# Side-chain swaps in a minibinder against a DUF6673 protein

The target, a DUF6673 domain-containing protein: MAQPLSCGGGFMRPTEQCRGSTGGPHTRKEDIVMLTVLGKEIDFDVTSPADMQRYLDAEAAMQRAAASLPPDPNPAAMATMEGLRAYQDYLAAQCKLLTDFIDTAFGDGTCNALLGPKTSLSTLLDVMEALHDAISSQGVQYAQRFAAYKPNRATRRKAAK

The 78-residue starting binder: NKELLKEFAERMRKKQEEAKEEALELLERELEEEDDDDDDDDDEDRSAKIAFVLFILMIMMRISKFFYRFYRILFNRA

Folding the sequences together gives this model.
Amino acid sequence: MAQPLSCGGGFMRPTEQCRGSTGGPHTRKEDIVMLTVLGKEIDFDVTSPADMQRYLDAEAAMQRAAASLPPDPNPAAMATMEGLRAYQDYLAAQCKLLTDFIDTAFGDGTCNALLGPKTSLSTLLDVMEALHDAISSQGVQYAQRFAAYKPNRATRRKAAK
Amino acid sequence: NKELLKEFAERMRKKQEEAKEEALELLERELEEEDDDDDDDDDEDRSAKIAFVLFILMIMMRISKFFYRFYRILFNRA
Repeated sequence: MAQPLSCGGGFMRPTEQCRGSTGGPHTRKEDIVMLTVLGKEIDFDVTSPADMQRYLDAEAAMQRAAASLPPDPNPAAMATMEGLRAYQDYLAAQCKLLTDFIDTAFGDGTCNALLGPKTSLSTLLDVMEALHDAISSQGVQYAQRFAAYKPNRATRRKAAK
Repeated sequence: NKELLKEFAERMRKKQEEAKEEALELLERELEEEDDDDDDDDDEDRSAKIAFVLFILMIMMRISKFFYRFYRILFNRA
């Protein structure tokens, strides 16, 4: 990303380096409209109304499903089979909430693509963190690209955006 | 579990602040360099840049808020 002086310079950092004149820039439009998470590409764009609707629906679904979570397990009961089974059910329910949220918000199969078949609360939290990081990076990249956009004054008066 | 989720939430909050700070620095730089010109058309263009950056920040903040608060959903006993 941090290319030589031409990327930071305003004099002859020609837009051809920024507009596909080379095959190397990672700031292509498609790079911004995709998330890169743990080496996988996820089709999610914070500026997409459909993607944001899907995300907000997933939030609501998770909040609704949380009403069915078992109570927090009693650590003292872990000495019994019933208490151990209740802990297993509780942990499975937490993992299911996270898995369902991820797949609903970011697309079916997302959690499996990122983690494979093994799930645990810890690895699901790692996925949540990676997704958050990717979304935050996407937002910053949009802000950077739009803030760096500077049409010349004549073009600006005609384009008016 | 609660300790794991609280450590997660703290990391996410710090990451949110870092991303917000970077976007705000870009915005402030544009405001400083754009102000050396008194053209009224520059004000409209600058206003559009500011509005878009703020819109993006609002979306990022909204999403990040859920990511560092969802542990309350998981425990229902924050």

The site is largely helical. Hydrophobic target residues, including Met62, Leu98, Phe101, Leu125 and Met128, lie beside a polar strip of Glu129, His132 and Asp133, followed by a stretch from Gly139 to Ala147. The binder covers it with two helices.

Structures and outcomes alike are computed, not measured: each effect comes from comparing predicted interfaces. Each variant is judged against the baseline, the best design so far. Binder residues are spelled out or marked as the binder's; other three-letter names belong to the target.

## Leucine 26 to isoleucine

Leucine 26, in the first helix, rests against Ala143 and Gln144. The variant is predicted to show stronger binding and becomes the baseline. Isoleucine keeps the same partners, so contacts alone do not explain the gain.

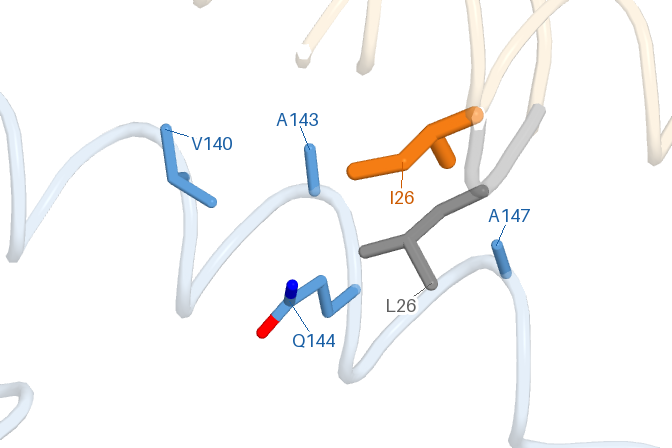
Leucine 26 (gray) to isoleucine (orange), beside target Ala143 and Gln144 (blue). These views use one predicted model apiece and draw its polar contacts as dashes; only those that persist from model to model count as bonds in the text.

## Glutamate 7 to tyrosine, phenylalanine 70 to methionine, alanine 78 to asparagine

Of these, only phenylalanine 70, in the second helix, engages the target, at Met62, Leu98, Leu125 and Met128. In silico, the swaps should lower affinity, so they are dropped. Methionine exchanges Leu125 for Phe101, asparagine reaches Pro71, and tyrosine finds no partner. Losing the ring may matter, but is not tested alone here.

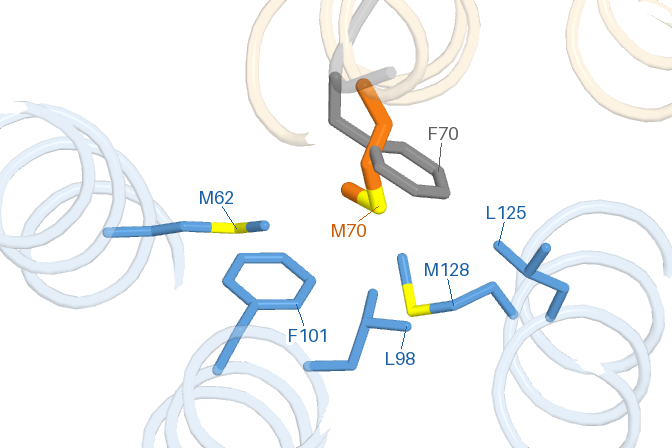
Phenylalanine 70 to methionine, among Met62, Leu98 and Met128.

## Alanine 23 to phenylalanine, methionine 60 to leucine, tyrosine 71 to methionine

Methionine 60 touches Gly139; the others have no stable partner. The substitutions enhance predicted affinity and are kept. Phenylalanine 23 covers Gly139, Val140 and Ala143, leucine 60 adds Ile135 and Ser136, and methionine 71 stays free. Small target side chains probably leave room for this added hydrophobic bulk, though no single swap can be credited.

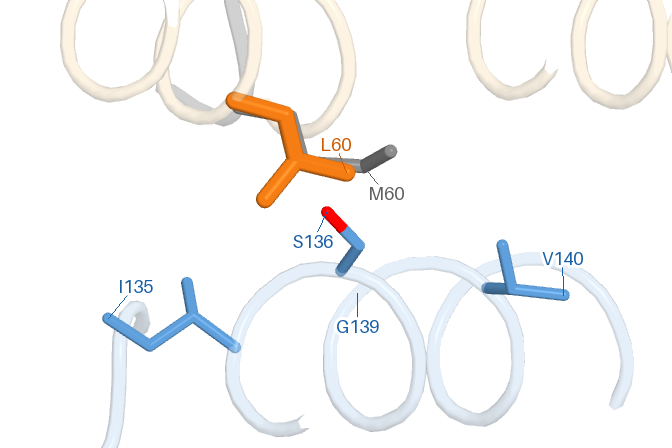
Methionine 60 to leucine, near Ile135, Ser136 and Gly139.

## Leucine 5 to phenylalanine

Leucine 5 meets Leu125. All told, the variant is predicted to bind more strongly and becomes the baseline. The ring itself makes no lasting contact, and the binder's N-terminus loosens, but binder Phe70, Met71 and Phe75 gain Leu97, Leu125 and Leu121, respectively. The benefit appears indirect.

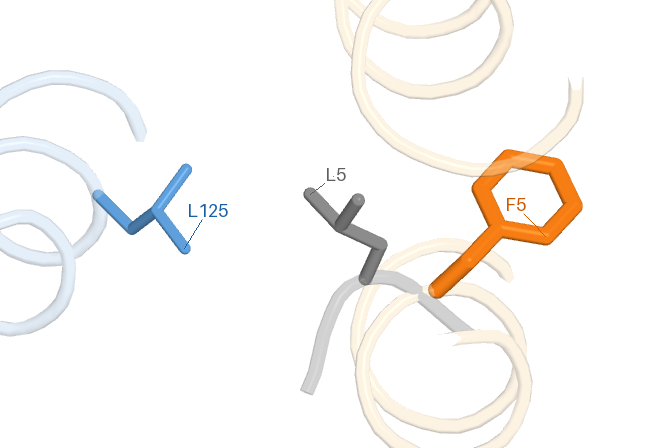
Leucine 5 to phenylalanine, with Leu125.

## Aspartates 37 and 41 to glutamate, arginine 69 to glycine, leucine 74 to valine

The aspartates are off the interface, and arginine 69 grazes Gln63. Leucine 74 sits against Gln94, Leu97 and Leu98, its backbone hydrogen-bonded to Tyr90 and Gln94. The variant is expected to show far weaker binding and is discarded. Valine loses Leu98 and the Tyr90 bond, while the other new residues make no contact. Shorter reach at 74 and a helix-weakening glycine could both contribute.

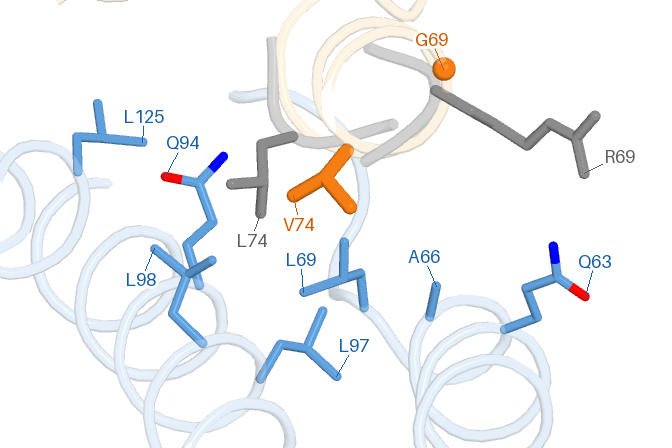
Leucine 74 to valine and arginine 69 to glycine, near Gln63, Gln94 and Leu98.

## Phenylalanine 70 to methionine

The ring now nestles among Met62, Leu97, Leu98, Phe101 and Met128. In silico, this swap alone should lower affinity, and phenylalanine stays. Methionine lets go of Leu97 and Phe101, suggesting that a slender chain fills this hydrophobic pocket less well than a broad ring.

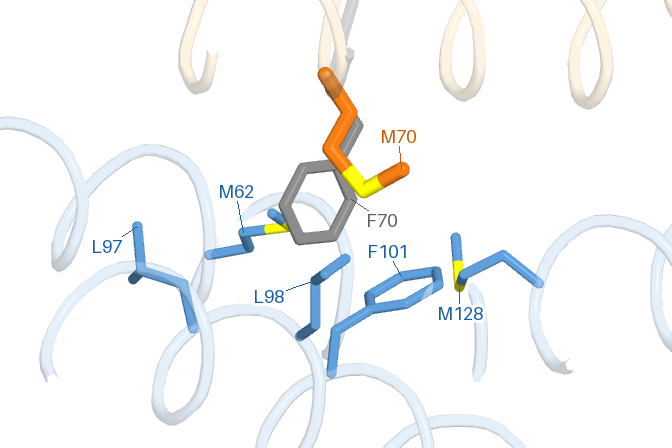
Phenylalanine 70 to methionine, among Met62, Leu97, Leu98, Phe101 and Met128.

## Arginine 11 to methionine

Arginine 11, in the first helix, forms a salt bridge with Glu129. The substitution reduces predicted affinity and is dropped. Methionine still touches Glu129 but cannot pair with its charge, the likely cost. Binder Glu22 also loses its hydrogen bond to Gln144.

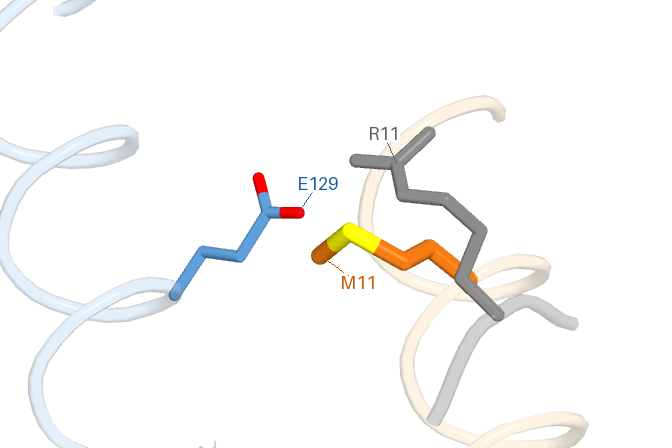
Arginine 11 to methionine, facing Glu129.

## Isoleucine 26 to leucine, phenylalanine 67 to tyrosine, leucine 74 to asparagine

Isoleucine 26 touches Ala143 and Gln144; phenylalanine 67 touches Tyr55, Phe101, Met128 and His132; leucine 74 touches Gln94, Leu97 and Leu98. All told, the variant is expected to bind much more weakly and is set aside. Leucine 26 loses Ala143. Tyrosine hydrogen-bonds to the Met128 backbone but leaves Tyr55 and Phe101, and asparagine only hydrogen-bonds to Tyr90 and Gln94. Polar bonds seem poor compensation for hydrophobic packing here.

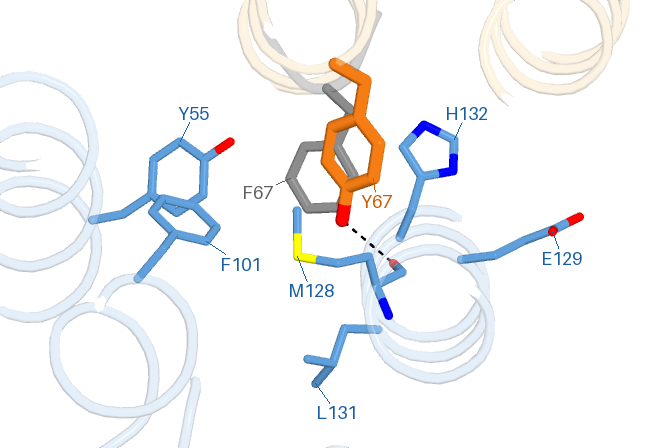
Phenylalanine 67 to tyrosine, near Tyr55, Phe101, Met128 and His132.

## Glutamate 7 to tyrosine, glutamate 30 to isoleucine

In the first helix, glutamate 7 has no partner and glutamate 30 lies against Ala147. The variant is expected to show stronger binding and becomes the baseline. Tyrosine stays free and isoleucine retains Ala147. A hydrocarbon plausibly suits alanine's methyl group better than an acid does, although the swaps are not separated.

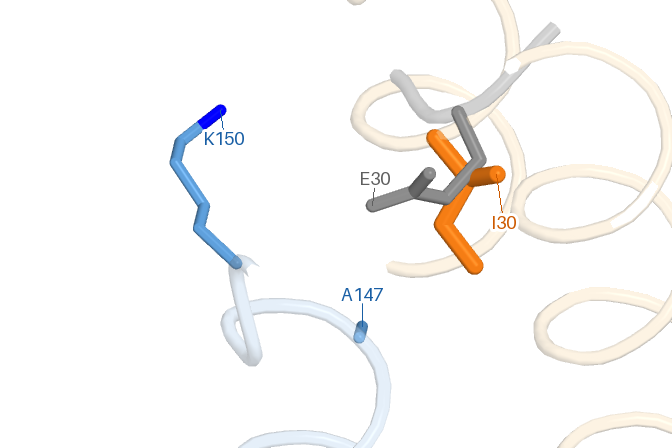
Glutamate 30 to isoleucine, near Ala147 and Lys150.

## Leucine 4 to phenylalanine, phenylalanine 8 to leucine, alanine 19 to threonine, methionine 71 to phenylalanine

Leucine 4 brushes Leu125, which phenylalanine 8 and methionine 71 contact fully. Phenylalanine 8 also meets Glu129, and alanine 19 skims Ser136. In silico, the swaps should raise affinity, and all are carried forward. Both new rings press against Leu125, with 71 also reaching Met128; leucine 8 only grazes Glu129, and threonine still skims Ser136. Together they may cover the hydrophobic patch better.

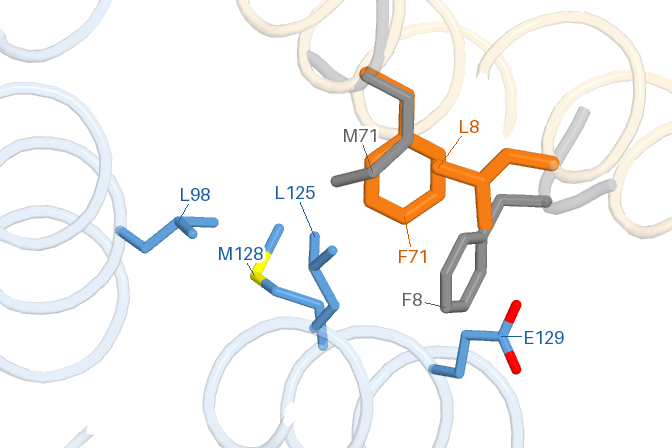
Methionine 71 to phenylalanine and phenylalanine 8 to leucine, around Leu125, Met128 and Glu129.

## Phenylalanine 23 to glutamate, phenylalanine 52 to leucine, valine 53 to phenylalanine, phenylalanine 66 to valine

Phenylalanine 23 and valine 53 share Ala143, the former also touching Val140. Phenylalanine 52 meets Tyr142 and Phe146, and phenylalanine 66 spans Glu59, Met62, Gln63 and Phe101. The substitutions sharply reduce predicted affinity and are rejected. The variant cannot be placed reliably, so its contacts are unknown. Stripping interface rings while possibly crowding Ala143 is a plausible cause.

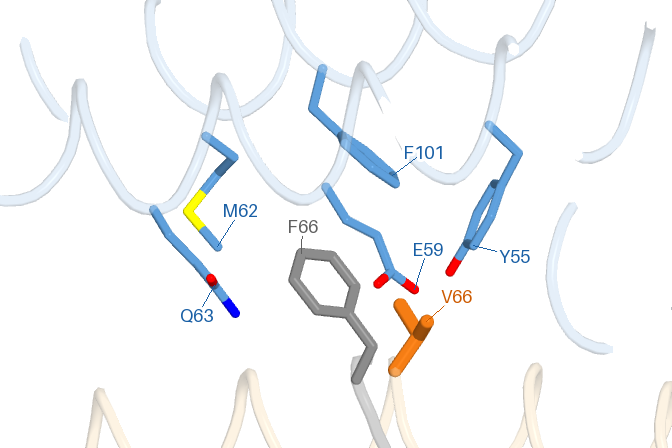
Phenylalanine 66 to valine, near Met62 and Phe101, with the variant laid onto the earlier pose.

## Methionine 12 to alanine

Methionine 12 leans on His132. All told, the variant is predicted to bind more weakly, and methionine stays. Alanine scarcely reaches the histidine, and binder Phe66, Phe67 and Phe70 lose contacts too, suggesting that the long side chain helps seat both helices.

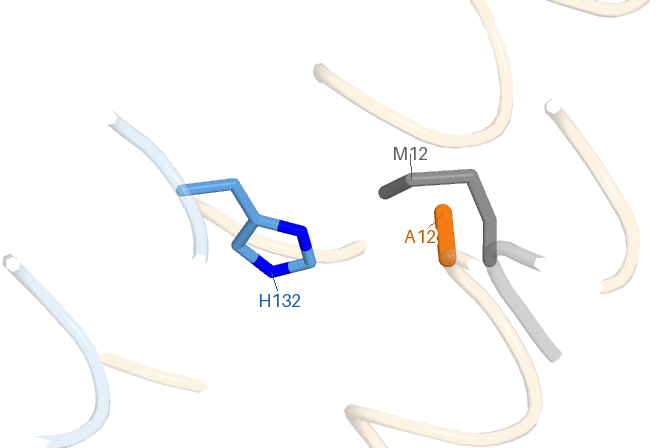
Methionine 12 to alanine, beside His132.

## Isoleucine 26 to leucine, aspartate 37 to glycine, serine 64 to isoleucine

Isoleucine 26 meets Ala143 and Gln144, aspartate 37 lies free in the loop, and serine 64 hydrogen-bonds to His132. The variant is predicted to show far weaker binding and is dropped. Leucine adds Ala147, glycine stays free, and isoleucine 64 abandons His132, merely brushing Ser136. The missing hydroxyl is a suspect, but the swap at 26 also undoes an earlier gain.

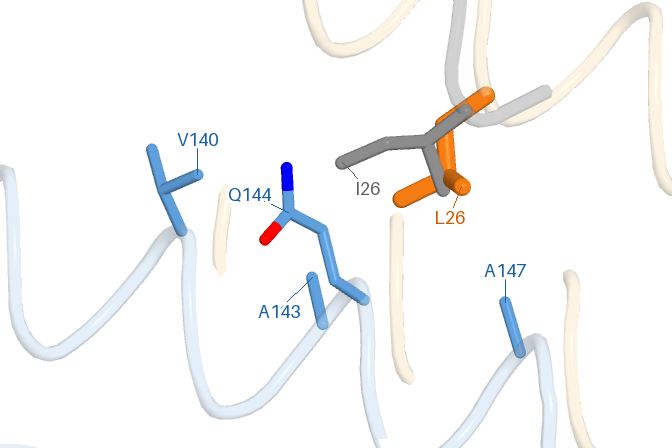
Isoleucine 26 to leucine, near Ala143, Gln144 and Ala147.

## Lysine 15 to glutamine, serine 64 to proline

Both residues contact His132, and the lysine forms a salt bridge with Asp133. In silico, the swaps should lower affinity greatly, leaving the baseline unchanged. Neutral glutamine hardly reaches Asp133, and proline has no partner. Beyond these lost polar pairings, proline probably distorts the second helix, where binder Ile63 and Phe67 also shed contacts.

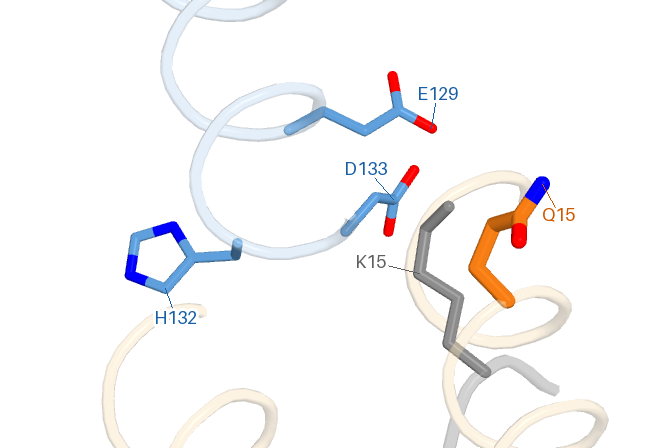
Lysine 15 to glutamine, near Glu129, His132 and Asp133.

## Phenylalanine 75 to glutamate, arginine 77 to tryptophan

Near the binder's C-terminus, phenylalanine 75 covers Leu121 and Leu125, while arginine 77 pairs with Asp72 and hydrogen-bonds to the Leu69 and Pro70 backbone. The substitutions reduce predicted affinity and are not kept. Glutamate leaves the leucines; tryptophan touches Asp72 and hydrogen-bonds to Tyr90. That apparently fails to replace the lost hydrophobic cover and salt bridge.

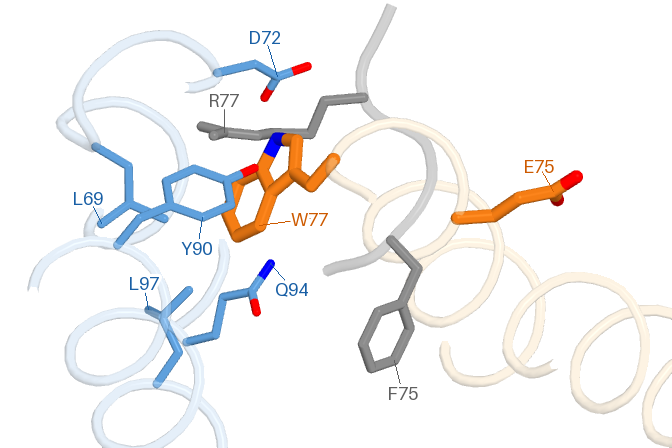
Arginine 77 to tryptophan and phenylalanine 75 to glutamate, near Asp72 and Tyr90, with the old binder laid onto the new pose.

## Isoleucine 59 to leucine, phenylalanine 66 to arginine, isoleucine 73 to tyrosine

Isoleucines 59 and 73 touch Met52 and Met62, respectively, and phenylalanine 66 spans Glu59, Met62, Gln63 and Phe101. All told, the variant is expected to bind much more weakly and is discarded. Leucine moves to Val46 and tyrosine to Ala66. Arginine keeps only Glu59, forming a salt bridge there as binder Arg62 loses its own. Hydrophobic packing thus seems sacrificed for no net charge pairing.

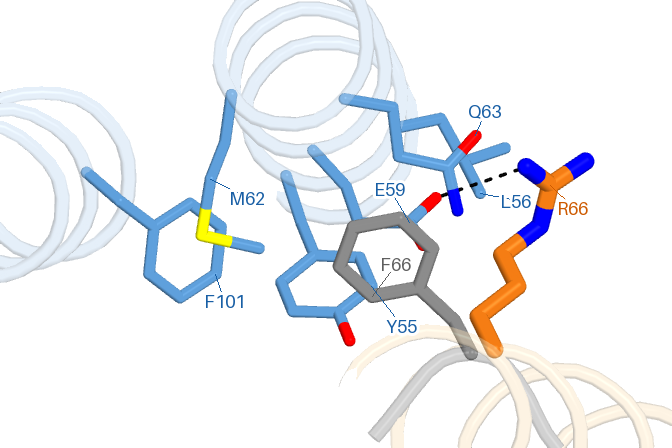
Phenylalanine 66 to arginine, near Glu59, Met62 and Phe101.

## Isoleucine 56 to histidine, isoleucine 63 to phenylalanine

Midway along the second helix, isoleucine 56 faces Gly139 and isoleucine 63 meets Met52 and Tyr55. The variant is expected to show far weaker binding and is dropped. Histidine turns to Thr47, phenylalanine trades Met52 for Ile135, and binder Phe67 loses Tyr55 and Phe101. The bulkier rings may disturb the helix's fit.

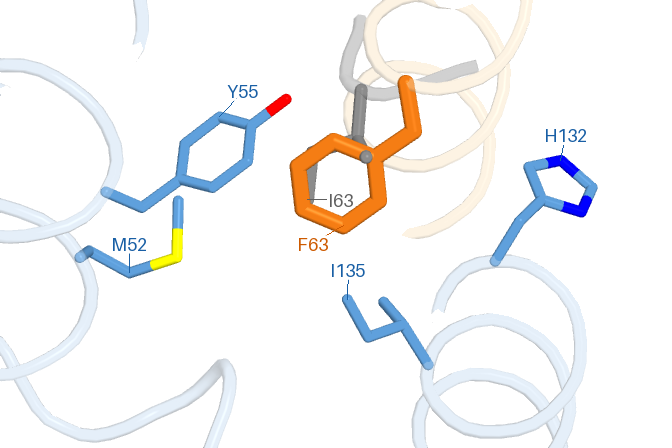
Isoleucine 63 to phenylalanine, among Met52, Tyr55 and Ile135.

## The final design and what the target favors

The best design is the baseline completed by the swaps at 4, 8, 19 and 71. Its modelled interface is confident, and it is predicted to bind far more strongly than the start.

Final binder: NKEFFKYLAERMRKKQEETKEEFLEILERILEEEDDDDDDDDDEDRSAKIAFVLFILMILMRISKFFYRFFRILFNRA

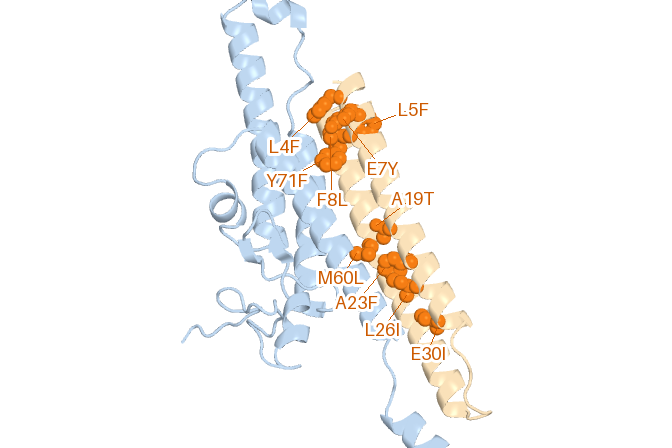
The final complex, with the target pale blue, the binder pale orange and changed side chains as orange spheres.

The predictions favor a hydrophobic second helix: phenylalanines at binder positions 66, 67, 70, 71 and 75, with leucine 74, covering the surface around Met62, Leu98, Phe101 and Leu125. Aliphatic residues at 56, 60 and 63 continue that face. In the first helix, they favor phenylalanines at 4 and 5, and phenylalanine 23 with isoleucines 26 and 30 along Val140 to Ala147.

The polar strip appears to want arginine 11 for Glu129, lysine 15 for Asp133, and serine 64 with methionine 12 for His132; arginine 77 similarly complements Asp72. Only positions 5, 11, 12, 26 and 70 are tested alone, so other preferences are less certain. The predictions disfavor shrinking or adding polarity to the hydrophobic anchors, removing paired charges, crowding 56 and 63, and putting glycine or proline in the second helix.